Sequence changes in a nanobody designed against acetoin reductase

The target is a truncated acetoin reductase from Streptococcus thermophilus: MSKVAIITGAGQGIGFAIAKRLVEDGFRVGVLDYNAETAEKAVAELSADKAFAVVADVSKQAEVAAAFQKVVDHFGDLNVVVNNAGVAPTKPLDTITEEQFQLTFNINVGGVI

The starting nanobody, numbered sequentially rather than by an antibody scheme, is: QVQLVESGGGVVQTGDSLMLSCTVSGHISSNATLGWFRQTPRKQREFVAAILVGFDIPIYGNSVKGRFTVSRDNAKNMVYLRMNSLKPEDTAVYFCAVLDSTSFVTLKAEGWDYWGQGTQVTVSS

Predicted complex (target, then binder):
């Protein structure tokens, strides 16, 4: 059974790259972004049956909780949270990439960490 | 060693409210997940609600969404389940549980590390 991830800030940039790699690895993904249009375009670029757009301002707890609940309602599980939107914008790209790779490598083939 | 003790179960009537409490002792990760499952005879444990502690975000199972609220009191190492608008279908043994992982979450019981003994909730028609 494929795993479910939520990626905050996943409509573009590094967050989208994480979402895309996770879909390529067989995940279903919640693309969480502040901007609805950006999230929907990201989902359209991914596999439509593997991605689901949710909108939230990550500074607003109630919006984030509602978005997480929508992903759980849609996919039926939640296995990984990638808190990309909460990462300091000054982190080097290779450091962020390494964190992304560590998340991916911590997940065993066959869907269990 | 992590230990979980539930309390607050009992017999109530349809439409009533009840609050379950769980005392969590021992050390858990700051990114752990605290949650509640329930089980009826001859069925597997069903996910009820959880808090992703690192994010302070509650998640609910579809059958309880809108009626139940999960919360915690970090100062007292307590997790709570407030159950409103109870139905006979909510009759079950309720278990408090901890998933003590920084990199993995699941709403499936098999993935959880520590469990309480359970407390019975019975909802009469």
């Amino acid at each position: 059974m494929s795993k479910v991830a939520i990626i905050t800030g996943a409509g573009q940039g590094i967050g989208f790259a994480i979402a895309k790699r996770l879909v390529e690895d067989g995940f279903r993904v919640g693309v969480l972004d502040y901007n609805a249009e950006t999230a929907e375009k990201a989902v359209a670029e991914l596999s439509a049956d593997k991605a689901f757009a949710v909108v939230a301002d990550v500074s607003k707890q109630a919006e984030v909780a509602a978005a997480f609940q929508k992903v759980v309602d849609h996919f039926g599980d939640l296995n990984v949270v990638v808190n990309n939107a909460g990462v300091a914008p000054t982190k080097p790209l290779d450091t962020i990439t390494e964190e992304q790779f560590q998340l991916t490598f911590n997940i065993n083939v066959g869907g269990v960490i | 060693q992590v230990q979980l003790v539930e309390s607050g179960g009992g017999v109530v009537q349809t439409g009533d409210s009840l609050m379950l409490s769980c005392t969590v002792s021992g050390h858990i990760s700051s990114n752990a997940t605290l949650g509640w499952f329930r089980q009826t005879p001859r069925k597997q444990r069903e996910f009820v609600a959880a808090i992703l502690v690192g994010f302070d975000i509650p998640i609910y199972g579809n059958s309880v969404k809108g009626r139940f609220t999960v919360s915690r009191d970090n100062a007292k190492n307590m997790v709570y389940l407030r159950m409103n608008s109870l139905k006979p279908e909510d009759t079950a043994v309720y278990f408090c549980a901890v998933l003590d992982s920084t990199s993995f979450v699941t709403l499936k019981a098999e993935g959880w590390d520590y469990w309480g003994q359970g407390t019975q909730v019975t909802v009469s028609s």

All structures and binding effects described here are predicted by computation, and none has been measured.

The first mutant combines G54A in CDR2 with F104Y and V105S in CDR3. G54 has no steady target contact, F104 packs against target N79 and I113, and V105 packs against N79 and hydrogen bonds to it through the backbone. Predicted binding is stronger, and the mutant becomes the parent sequence. A54 still makes no steady contact, and S105 keeps the backbone bonds. Y104 lies against target K3 and N79 and adds a hydrogen bond to N79. Hydroxyl groups may suit this polar loop, though no single change can be credited.

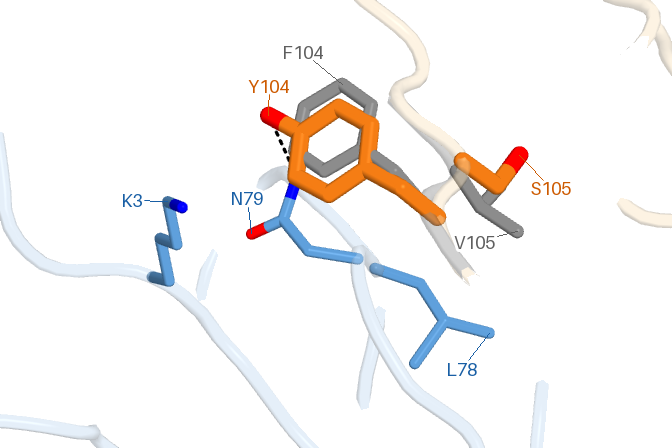
F104Y and V105S near target K3, L78 and N79, with the old binder overlaid on the new pose, old side chains gray, new ones orange and target residues blue. In every panel, a dashed line is a polar contact in that particular model; only those that persist from model to model count as bonds in the text.

The next mutant carries D56S and P58V in CDR2 and L107K in CDR3. D56 has a backbone hydrogen bond to target Q61, and P58 grazes A65 and Q69. L107 packs against target V72 and D77, with a backbone bond to D77. This mutant ranks far lower and yields no reliable complex. A charged lysine may fit poorly beside V72, or removing proline may loosen CDR2.

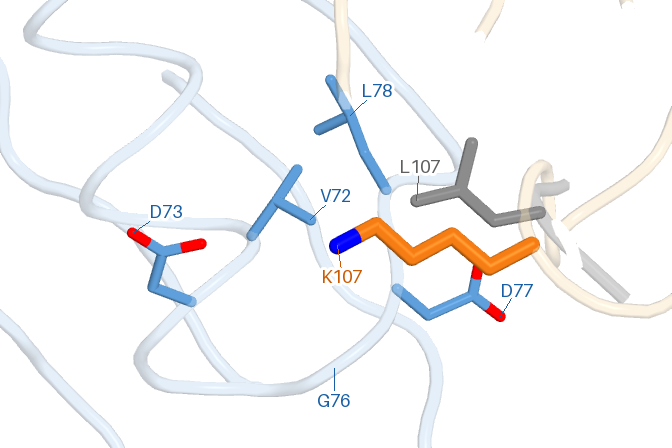
L107K overlaid on the parent pose, near target V72, D73, G76, D77 and L78.

F55Y and I59V in CDR2 are tested with L107W. F55 rests on target V81, N83 and V87 and has a backbone bond to Q61, I59 covers F68 and V72, and L107 meets V72 and D77. Predicted binding is much weaker, and no pose can be assigned with confidence. Three hydrophobic contacts change in size or polarity at once, and any of them could be responsible.

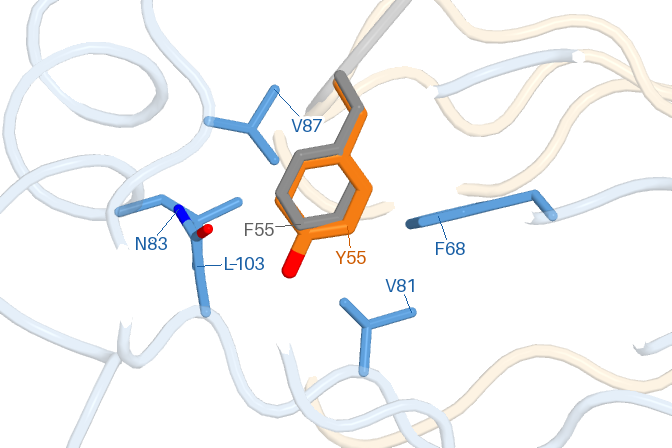
F55Y overlaid on the parent pose, near target F68, V81, N83, V87 and L103.

A54L alone enlarges a CDR2 residue with no steady target contact. The change is predicted to impair binding. L54 reaches target T104, and the pose shifts. Since glycine and alanine are both accommodated here, the larger side chain probably gains its contact by pushing the nanobody out of a better position.

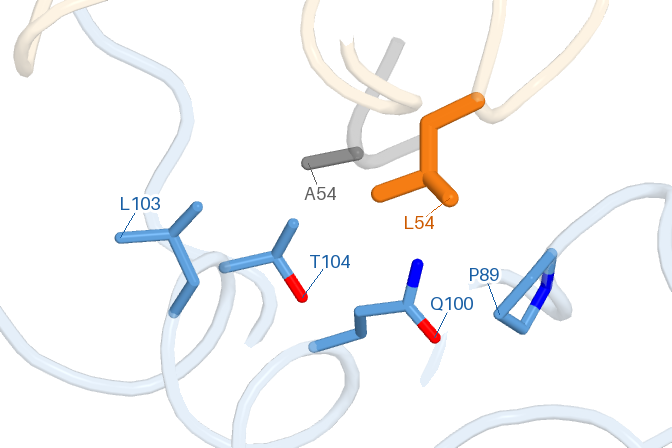
A54L near target P89, Q100, L103 and T104.

S29Q alters a CDR1 residue without steady target contact, while I59Y replaces the isoleucine lying on target F68 and V72. The pair is expected to give a much weaker binder, and its placement is uncertain. Position 59 is the likelier cause because it lies in the interface, where a rigid ring may not fit the helix surface as isoleucine does.

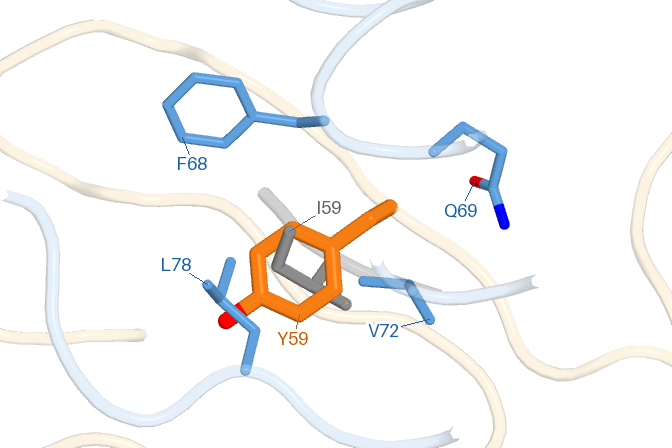
I59Y near target F68, Q69, V72 and L78.

D56G and S105T affect two residues that bond through the backbone, D56 to target Q61 and S105 to target N79. The mutant ranks far below the parent sequence, with no dependable pose. Glycine could make CDR2 too flexible, and the extra methyl of threonine could disturb CDR3, but the earlier contacts do not settle this.

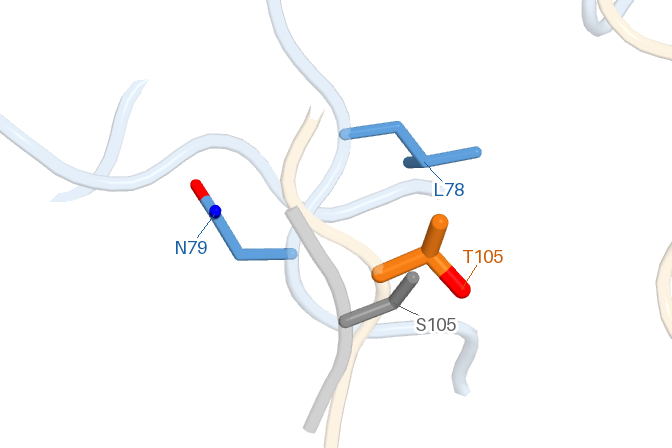
S105T overlaid on the parent pose, near target L78 and N79.

Another mutant pairs L52F with D56G, both in CDR2. In the parent sequence, L52 packs against target F68 and D56 bonds to Q61. Predicted binding is far weaker. F52 lies against target L78 instead of F68, G56 only brushes Q61, and binder Y104 loses its hydrogen bond to N79. Both changed positions give up their original contacts, which may unseat the loop.

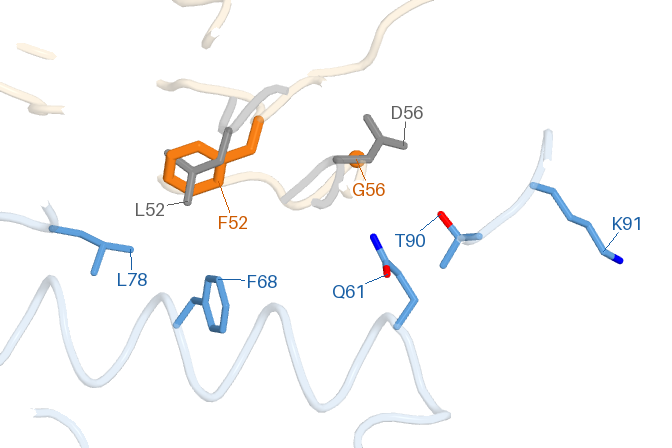
L52F and D56G near target Q61, F68, L78, T90 and K91.

L52V shortens the side chain on target F68, and the accompanying S103T alters a CDR3 residue in faint contact with target N79 and V80. Together they are predicted to impair binding severely, leaving no credible pose. Valine may be too short to reach F68, although an effect of T103 cannot be excluded.

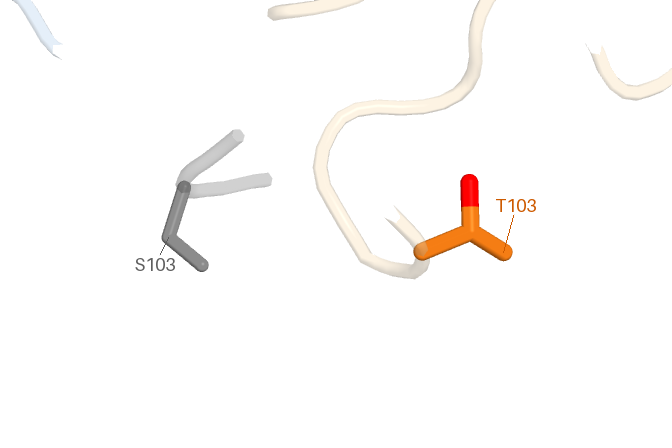
S103T overlaid on the parent pose, with no target residue close enough to be drawn.

T106V and W112Y both lie in CDR3, where T106 hydrogen bonds to target D77 and W112 has no steady target contact. This mutant ranks higher and becomes the parent sequence. In a shifted pose, V106 packs against target L78 and makes backbone bonds to D77 and L78, while Y112 remains without steady contact. Binder P58 now packs against target A65, and F55 exchanges V81 for A88. Y104 loses target K3, and its bond to N79 becomes a backbone bond. A nonpolar valine beside L78 plausibly helps the two backbones pair, though W112Y may contribute indirectly.

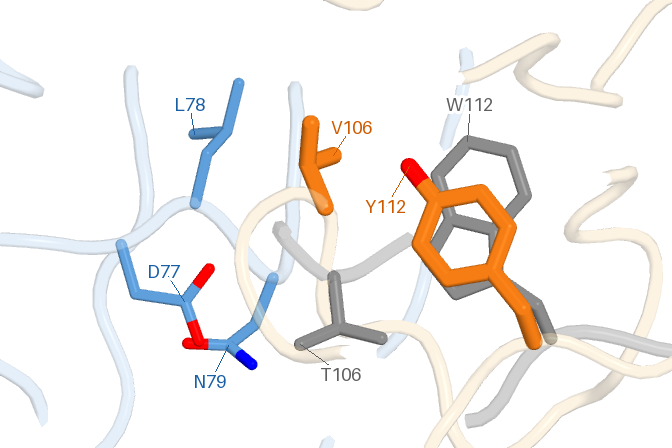
T106V and W112Y, with target D77, L78 and N79 drawn.

D56L and S105V replace two polar residues. In the new parent sequence, D56 bonds to target T90 as well as Q61, and S105 bonds to target D77. The mutant is expected to be a far weaker binder. The pose moves, L56 keeps only the backbone bond to Q61, and V105 makes just glancing contact with target residues 77 to 79. Binder V106 and L107 also lose their backbone bonds to D77. Valine served at 105 in the starting design, so any need for serine probably depends on the newer arrangement around D77.

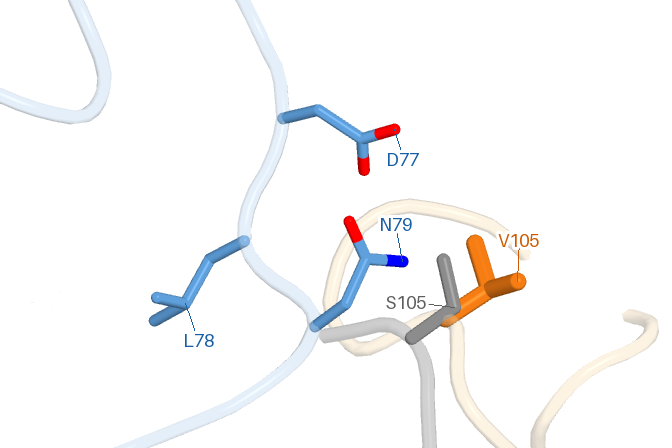
S105V near target D77, L78 and N79.

T102P is a single change in CDR3, at a residue that only grazes target N106. It is predicted to improve binding and is carried forward. P102 has no steady target contact, but the pose shifts. Binder F55 trades target A88 for I107, I57 gains packing on Q61, and S103 forms a backbone bond to N79 as Y104 loses its bond and packing there. Proline restricts the backbone, so it probably acts by shaping CDR3.

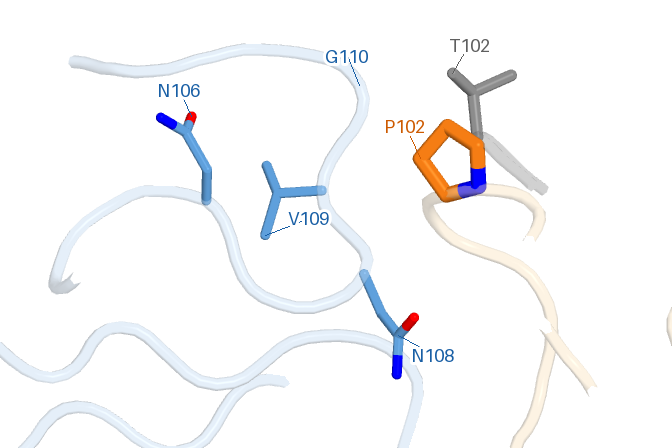
T102P near target N106, N108, V109 and G110.

Y104G removes a CDR3 ring that now only brushes target L78 and N79. Predicted binding is essentially unchanged, and the parent sequence is retained. G104 makes the same faint contacts, while backbone bonds appear from binder F55 to target Q61 and from L107 to D77. Whatever tyrosine offered earlier, it seems dispensable in this pose.

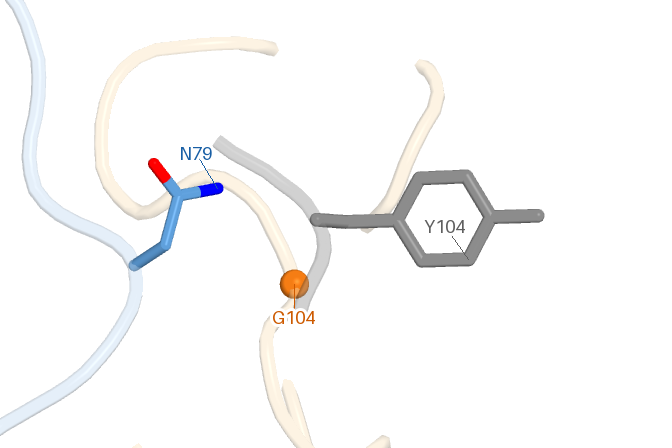
Y104G near target N79.

L52M, V106G and L107Q are then combined. L52 rests on target F68, V106 packs against L78 and pairs with its backbone, and L107 lies on V72 and D77. The combination ranks much lower and gives no trustworthy complex. Glycine removes the side chain that meets L78, and glutamine puts a polar group beside V72. Either could weaken the hold of CDR3, and the more flexible methionine may add to the loss.

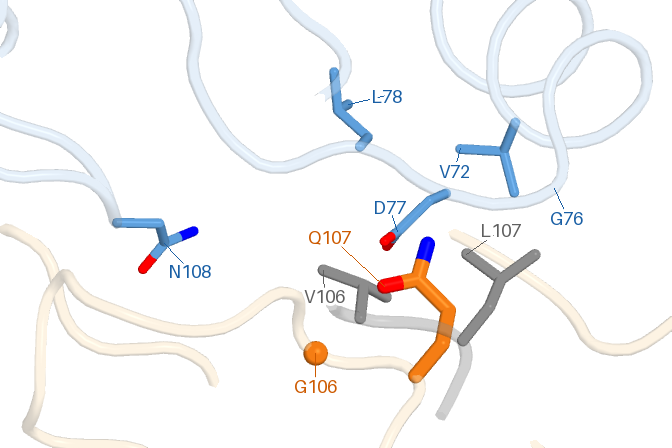
L107Q and V106G near target V72, G76, D77, L78 and N108.

I57L and I59L in CDR2 accompany S105I. I57 covers target Q61, V64, A65 and F68, I59 covers F68 and V72, and S105 bonds to D77. Predicted binding is much weaker, with the pose unresolved. Leucine is as hydrophobic as isoleucine but branches differently, so shape may matter on this helix. Loss of the serine hydroxyl is an equally possible cause.

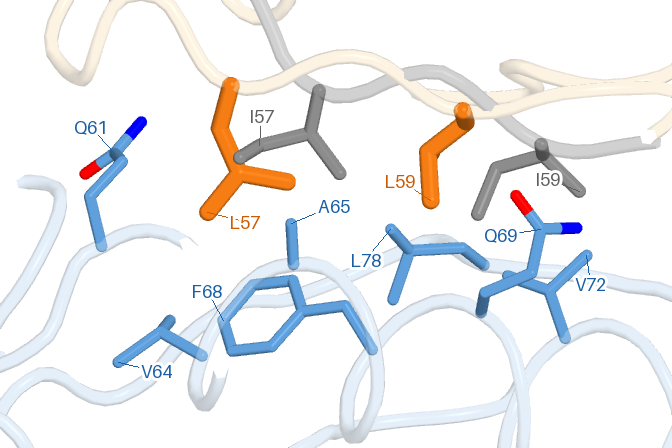
I57L and I59L near target Q61, V64, A65, F68, Q69, V72 and L78.

N31D changes a CDR1 residue lightly touching target L103, N106 and I107, and L107V shortens the binder leucine on target V72 and D77. The mutant ranks about level with the parent sequence, which is kept. D31 has no steady contact, and V107 retains D77 but loses V72. A smaller aliphatic residue thus appears tolerable at binder position 107, unless N31D offsets a loss.

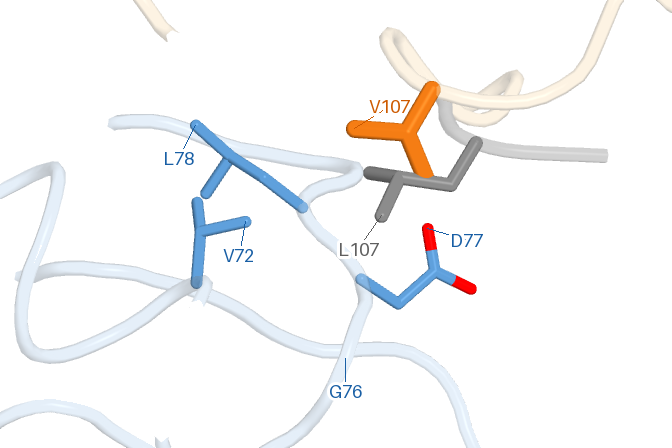
L107V near target V72, G76, D77 and L78.

S30N in CDR1 is combined with D56E and P102L. Neither S30 nor P102 has steady target contact, and D56 has its backbone bond to target Q61. The changes are predicted to impair binding. N30 gains no steady contact, E56 keeps the bond, and L102 reaches target V112 as the pose shifts. Binder F55 loses target I107 and S103 loses its bond to N79, although Y104 regains N79 and L107 bonds to D77. This partly reverses the rearrangement seen with T102P, consistent with proline holding the loop in shape.

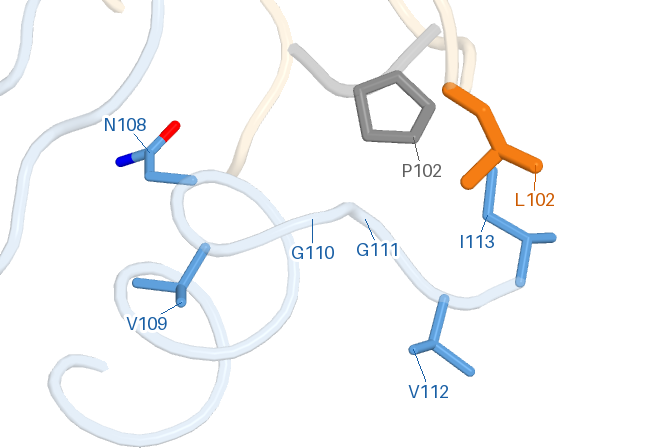
P102L near target N108, V109, G110, G111, V112 and I113.

The best design carries G54A, T102P, F104Y, V105S, T106V and W112Y. It ranks far higher than the starting design, and its interface is modelled with confidence. Its sequence is: QVQLVESGGGVVQTGDSLMLSCTVSGHISSNATLGWFRQTPRKQREFVAAILVAFDIPIYGNSVKGRFTVSRDNAKNMVYLRMNSLKPEDTAVYFCAVLDSPSYSVLKAEGYDYWGQGTQVTVSS

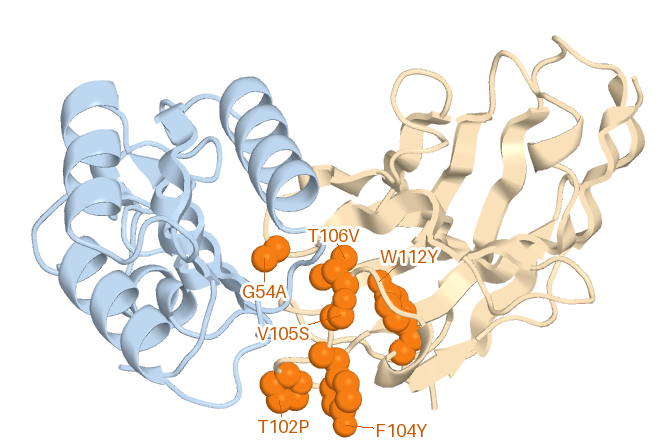
The final complex, with the target pale blue, the binder pale orange and side chains that differ from the start as orange spheres.

On the target helix spanning Q61 to D73, the predictions favor closely fitted aliphatic side chains, with binder L52, I57 and I59 all meeting F68. Binder P58 and the backbone bonds of D56 and framework Y60 support this patch, and framework K65 forms a salt bridge with target D73. Nearby, the ring of binder F55 lies on target N83, V87 and I107. Every mutant altering binder position 52, 55, 56, 57, 58 or 59 ranks lower, though always with other changes present, so these residues are best kept.

At the target loop from D77 to N79, the predictions favor backbone bonds from binder positions 103 and 106, a small hydroxyl at 105 and positive K108 facing D77, and aliphatic residues at 106 and 107. Proline at 102 is favored, while 104 can lose its side chain. The predictions argue against bulk at 54 and, less directly, against branched residues at 105 and polar or very large ones at 107.